# Editing an antibody Fv against a bacterial aminopeptidase

The target was an aminopeptidase from Gammaproteobacteria, possibly a single domain of it: MRKDKQKVIGEPMSDEQVAAFLNARPYADESVEQHILTRAYRGLRIEDFERFLVMFKAEGYDLNATDREGKTFLDTVRQHSRGEEYVAALEAAGAR

The starting Fv, with its heavy and light chains each numbered sequentially: VH: DVQLVESGGGLVQPGGSRKLSCSASGFTFSESAMHWVRQAPEKGLEWVAYINRSGSEKYYADTVKGRFTISRDDPKNTLFLQMTSLRSEDTAMYYCVRLGPGPSGSVNYFWGQGTTLTVSS VL: DIVMTQATSSVPVTPGESVSISCRSSKSLSHYGVYTLVYWFLQRPGQSPQLLIYRASNRASGVPDRFSGSGSGTAFTLTISRLEAEDVGVYYCMQVSEAEYTFGAGTKLELK

Here is the predicted structure of the unmutated complex.
Amino acid sequence: MRKDKQKVIGEPMSDEQVAAFLNARPYADESVEQHILTRAYRGLRIEDFERFLVMFKAEGYDLNATDREGKTFLDTVRQHSRGEEYVAALEAAGAR
Amino acid sequence: DVQLVESGGGLVQPGGSRKLSCSASGFTFSESAMHWVRQAPEKGLEWVAYINRSGSEKYYADTVKGRFTISRDDPKNTLFLQMTSLRSEDTAMYYCVRLGPGPSGSVNYFWGQGTTLTVSS
Amino acid sequence: DIVMTQATSSVPVTPGESVSISCRSSKSLSHYGVYTLVYWFLQRPGQSPQLLIYRASNRASGVPDRFSGSGSGTAFTLTISRLEAEDVGVYYCMQVSEAEYTFGAGTKLELK
């Protein structure tokens, strides 16, 4: 069953505002990568999400880090309806 | 304090092999991406290789592809560069370089002191 | 490959002056709109390089505020205001927007 991706509405962000998403940290024993990716996915327009992914990789984060069930973030997004642009962006950045 | 100590350089004949090591301390090694960067005598900096935090992604300069392999041993806080089919143009100081979070969410590129590799007959 | 060009290889300087060092990329460093993934390093004589500026304009921890960076797209500048004698050395720009990552050839600041 696919969940709908909610549309993010807002003004384009500066590079500094996008980079600030890299500072997000989980409350508990969640993967740092999974937490950052989830926050960015929920909070960024597709254009800003693409910019975020470049920064995420440039700062050494693993785009293919897995959650507790062994799923990559791409696996999760593929199950969302209306997430196709984000799937494409993740694949273009090297997600599996 | 962050420390990166490279080792394993020295003199090697053309066509030979050598494995460089970088011992890391003063930070959580497993949370940092790493680079190798080299500098030939009296020359500029040349990026050689990159490995992300998990080791799932590795990139190489075209000049070393197929000959060099970057790897990490997180339990031992050690970065490696395995070099084969060495050429005289590989002669350089090799630096281990940490890419990781700095204080207050900043970014930091911290460099070791380097180890010298000389490829010569 | 993205070529990073530092057109000036050497700049003679006098303490107290302001100096700007230029770096140009062979293509826009925009990748999905990101253009600031340029870093600046200083290598003082006999030393390992040190980070000065990350993401075009942010000073690294412990770097004096006389160092500033700017630029976007294909043109990037490092500015040193009120230069001090210990600021001499070779300055390198580096792009990390696309692998292969690349450095400029360096710009040497040396005392007149």

All structures and outcomes below were predicted by computer, and none was verified in the laboratory.

Design 1. The starting Fv, the first parent, received heavy E57K + heavy G105Y + light Y32K. Light Tyr32 had packed against target Glu50, Arg51 and Val54, while heavy Glu57 and Gly105 only grazed the target. Predicted binding was much weaker, and no reliable pose emerged. Replacing an aromatic ring with a positive charge near target Arg51 may have hurt, but the edits were not separated.

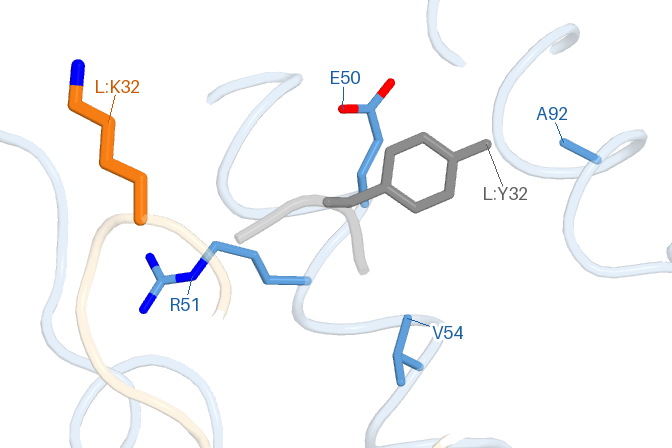
Light Y32K, overlaid on the parent's pose, near target Glu50, Arg51 and Val54, with the old side chain gray, the new one orange and target residues blue. Only one of the repeated predictions is pictured each time, with dashes for its possible hydrogen bonds; the discussion ignores those that don't recur across predictions.

Design 2. The edits were heavy S56H + heavy V107Y + light V34D. Heavy Ser56 had hydrogen-bonded to target Asp62, heavy Val107 had rested on target Glu59, and light Val34 on target Arg51 and Met55. The calculation disfavored the combination. His56 and Tyr107 kept their partners, but Asp34 merely brushed target Asp15, and light Arg55 lost its salt bridge to target Glu59. Trading nonpolar packing for an acid near another acid plausibly contributed.

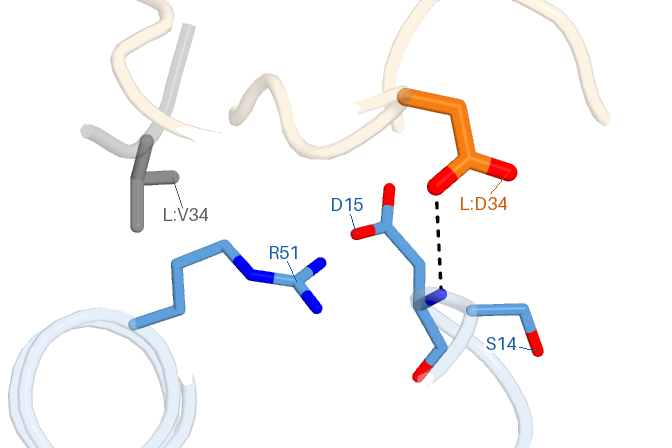
Light V34D, with the parent overlaid on the new pose, near target Asp15 and Arg51.

Design 3. This design combined heavy A33S + S54A + V107Y. Ala33 had packed on target Gly60, Ser54 had hydrogen-bonded to target Asp62, and Val107 had lain against target Glu59. It was predicted to bind more weakly. Tyr107 gained a hydrogen bond to Glu59, but Ser33 made only slight contact, Ala54 had no hydroxyl to offer Asp62, and heavy Leu99 no longer packed on Glu59. These losses probably outweighed the gain.

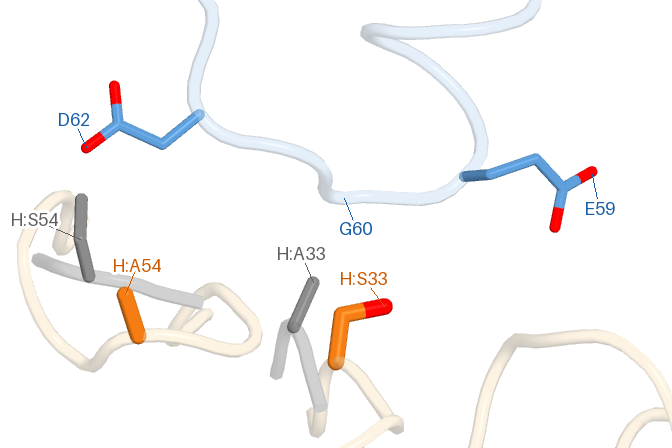
Heavy S54A and A33S near target Glu59, Gly60 and Asp62.

Design 4. Heavy Y109L + light Y32F + light G33D came next. Heavy Tyr109 had no lasting target contact, light Tyr32 lay on target Glu50, Arg51 and Val54, and the backbone of light Gly33 hydrogen-bonded to Arg51. The set was predicted to be highly damaging, and the model found no convincing placement. Glycine permits backbone angles that other residues resist, so its loss may have distorted CDR-L1, although either other edit could have been responsible.

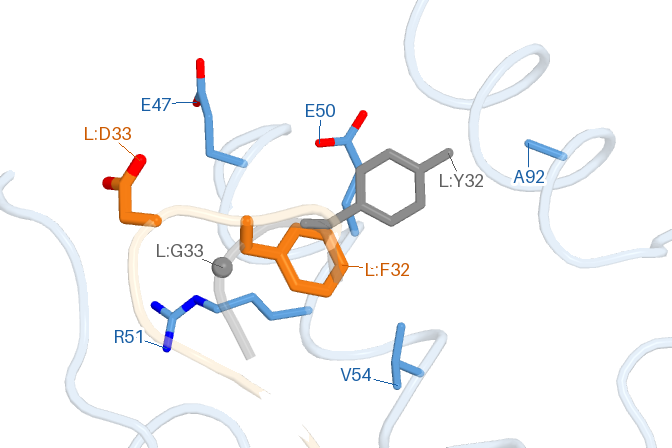
Light Y32F and G33D near target Glu47, Glu50, Arg51 and Val54.

Design 5. Light H31Y + G33L + L37P all fell in CDR-L1. His31 had packed on target Val54, Leu37 on target Val54 and Ala58, and Gly33 had made its backbone bond to target Arg51. Predicted binding was far weaker, with no dependable pose. A bulkier ring, a lost glycine and a rigid proline could each have disturbed the loop's fit against the target helix.

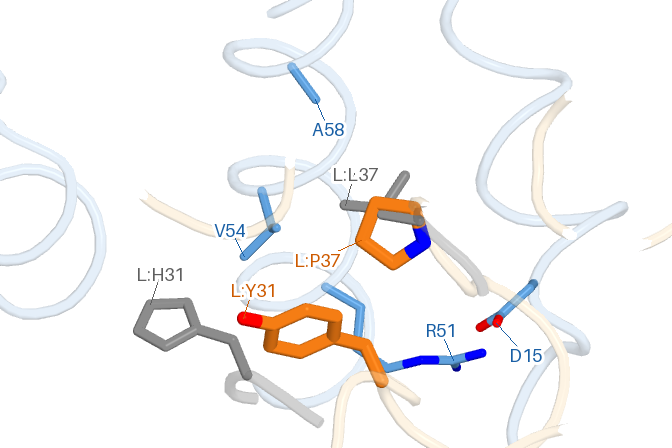
Light H31Y and L37P, overlaid on the parent's pose, near target Arg51, Val54 and Ala58.

Design 6. Heavy P101K replaced a CDR-H3 proline that had no consistent target contact. The design was predicted to bind more tightly and became the parent. Lys101 formed a salt bridge with target Glu59 and packed on it and target Tyr61. Heavy Tyr50 and Asn52 also engaged target Gly60, while heavy Val107 loosened from Glu59. The new charge pairing apparently outweighed any repulsion from nearby target Arg25.

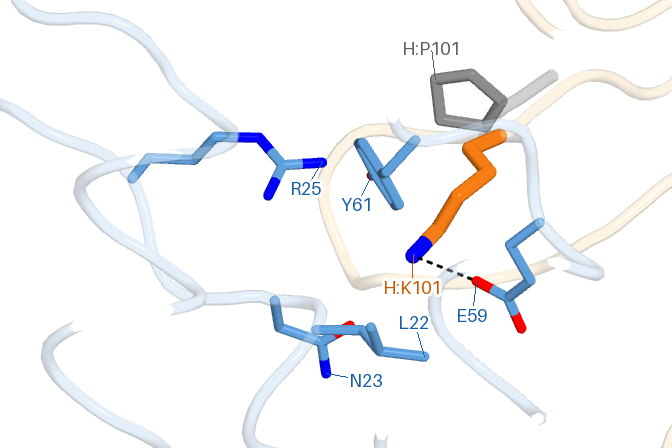
Heavy P101K among target Asn23, Arg25, Glu59 and Tyr61.

Design 7. Heavy K101G removed the side chain that reached target Glu59 and Tyr61. Predicted binding was weaker than the parent's. Gly101 made no steady contact, and heavy Tyr50 and Asn52 let go of target Gly60. This suggested that the earlier gain came from the lysine itself, beyond any effect of removing proline.

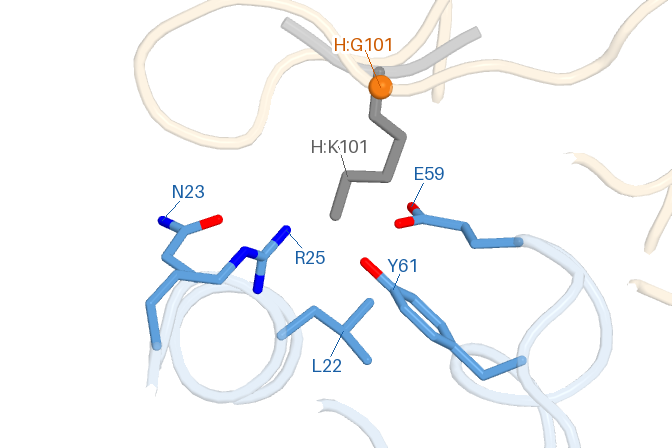
Heavy K101G near target Arg25, Glu59 and Tyr61.

Design 8. Heavy L99V shortened a residue that had packed against target Glu59. The edit was disfavored by the calculation. Val99 scarcely reached the glutamate, so leucine's extra length was probably needed to fill that space.

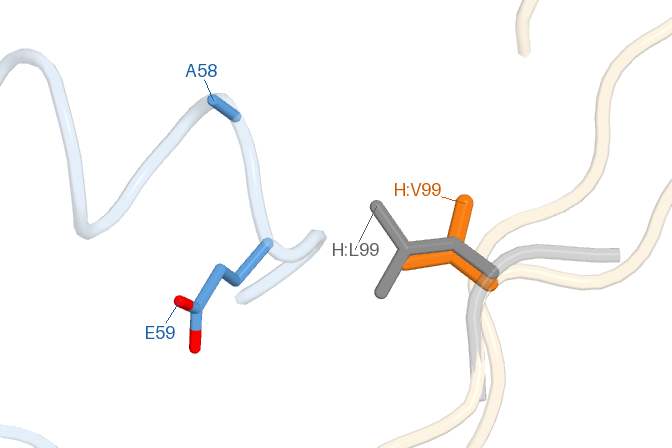
Heavy L99V beside target Ala58 and Glu59.

Design 9. The edits were heavy N108D + light Y35S + light A99S. Of the old residues, only light Tyr35 had steady contacts, packing on target Asp15 and Arg51. The combination was predicted to be advantageous and was carried forward as the parent. Ser35 just skimmed Asp15, the other new residues made no lasting contact, and heavy Tyr50 lost backbone hydrogen bonds to target Lys57 and Gly60. The contacts did not explain the gain, and no single edit could be credited.

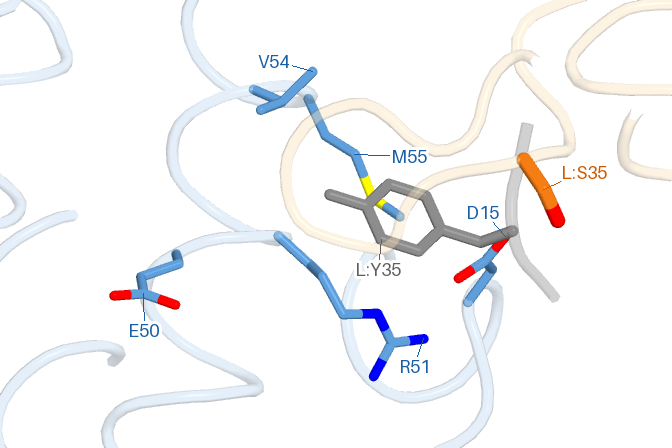
Light Y35S near target Asp15 and Arg51.

Design 10. Heavy V107G removed a side chain that now only grazed target Glu59. The design was predicted to bind much more weakly. Gly107 had no steady contact, but so small a loss hardly accounted for the result. Valine may have helped hold CDR-H3 in shape, a job ill-suited to flexible glycine.

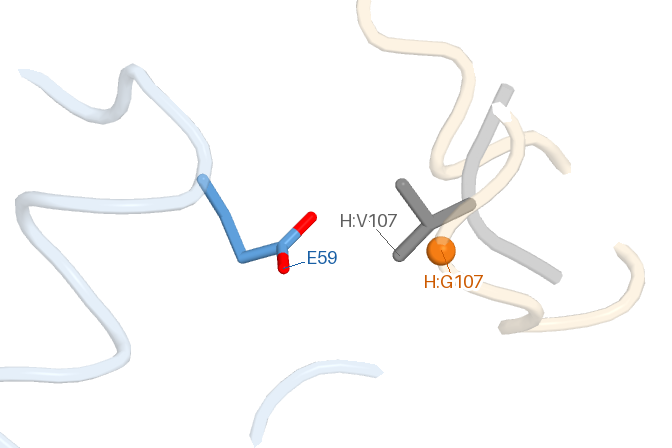
Heavy V107G beside target Glu59.

Design 11. Heavy S56H, this time alone, replaced a serine hydrogen-bonded to target Asp62. The edit was predicted to be tolerated, with no clear gain, and the parent stayed. His56 preserved the bond, suggesting that hydrogen bonding mattered more than size here, and that this edit was not the main problem in design 2.

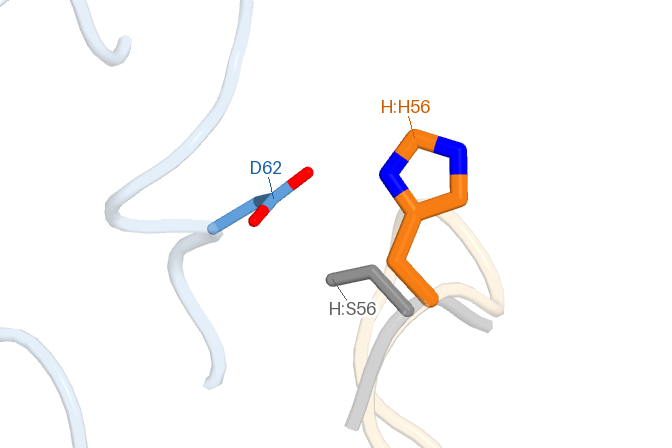
Heavy S56H beside target Asp62.

Design 12. Light S35P changed a serine in faint contact with target Asp15. Predicted binding was essentially unchanged, so the serine remained. Pro35 packed on target Arg51, Val54 and Met55, but light Val34 lost those same contacts. One residue seemed simply to have taken over its neighbor's job.

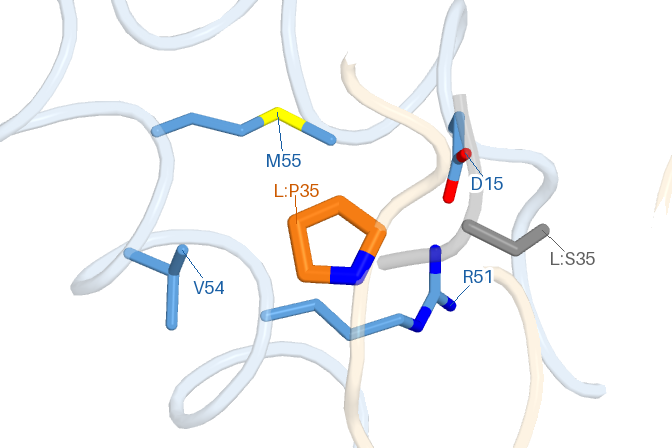
Light S35P near target Arg51, Val54 and Met55.

Design 13. Heavy G105L added a side chain where glycine had brushed target Asn23. The calculation rated it about level with the parent, which was retained. Leu105 packed on target Asn23 and Arg25, and light Ser35 and Leu37 also gained contacts. Laying a nonpolar group against polar residues may have offered little net benefit.

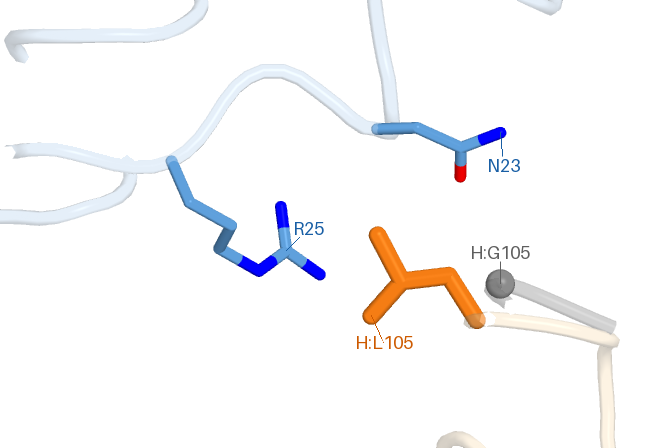
Heavy G105L near target Asn23 and Arg25.

Design 14. This design carried heavy Y50R + light G33I + light N58Y. Heavy Tyr50 had lightly touched target Lys57 and Gly60, light Gly33 had grazed target Asp15 and Arg51, and light Asn58 had hydrogen-bonded to target Glu16. The calculation strongly disfavored it. All the new residues made only marginal contact, and Glu16 lost both the hydrogen bond and its salt bridge with light Arg55. Those losses, Arg50's like charge near Lys57, or the missing glycine could have been to blame.

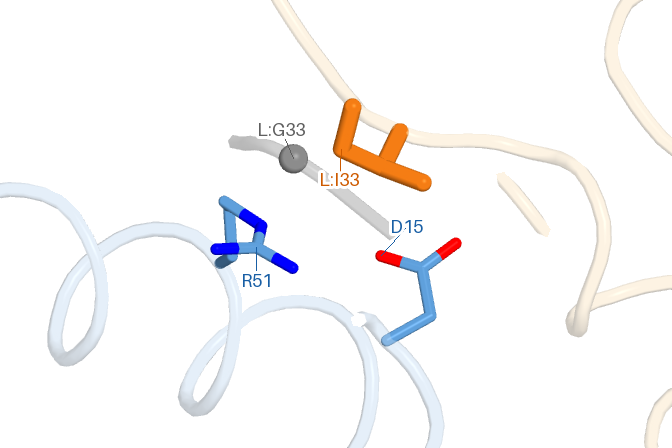
Light G33I, with the parent overlaid on the new pose, near target Asp15 and Arg51.

Design 15. Heavy V107K put a lysine where valine had been just within reach of target Glu59. Predicted binding was much weaker. Lys107 formed a salt bridge to Glu59, but heavy Lys101 and light Arg55 both lost theirs. The extra positive charge probably competed with these established partners, and, as with glycine, any support that valine gave the loop was gone.

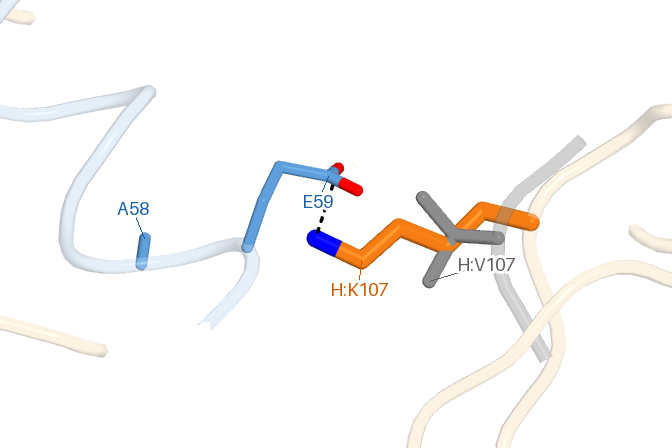
Heavy V107K near target Ala58 and Glu59.

The best overall was design 9, carrying heavy P101K + heavy N108D + light Y35S + light A99S. It had a confidently modelled interface and was predicted to bind far more tightly than the starting Fv.

Its sequence was: VH: DVQLVESGGGLVQPGGSRKLSCSASGFTFSESAMHWVRQAPEKGLEWVAYINRSGSEKYYADTVKGRFTISRDDPKNTLFLQMTSLRSEDTAMYYCVRLGKGPSGSVDYFWGQGTTLTVSS VL: DIVMTQATSSVPVTPGESVSISCRSSKSLSHYGVSTLVYWFLQRPGQSPQLLIYRASNRASGVPDRFSGSGSGTAFTLTISRLEAEDVGVYYCMQVSESEYTFGAGTKLELK

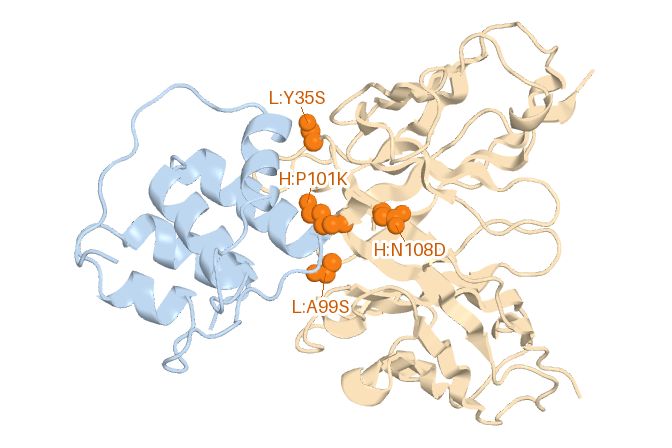
The final complex, with the target pale blue, the Fv pale orange and the side chains that differ from the start shown as orange spheres.

The predictions favored a binder that met this target's acidic residues with well-placed positive charges and hydrogen-bond donors. Target Glu59 was central, pairing with heavy Lys101 and light Arg55 while heavy Leu99 packed against it. Heavy Arg53 paired with target Glu33 and lay on target Gly60 and Tyr61. Target Asp62 took hydrogen bonds from heavy Ser54 and from serine or histidine at heavy 56. Target Asp15 bonded to light Thr36, and target Glu16 to light Arg55 and Asn58. Along the target helix from Glu50 to Met55, light His31, Tyr32 and Val34 supplied ring and nonpolar packing.

The calculations disfavored shortening heavy Leu99, removing heavy Lys101, and replacing heavy Val107 with glycine or with a lysine that crowded Glu59. Every design altering light Tyr32, Gly33 or Val34 also had weaker predicted binding, though always alongside other edits. Extra contacts alone were not rewarded, especially when they displaced existing ones.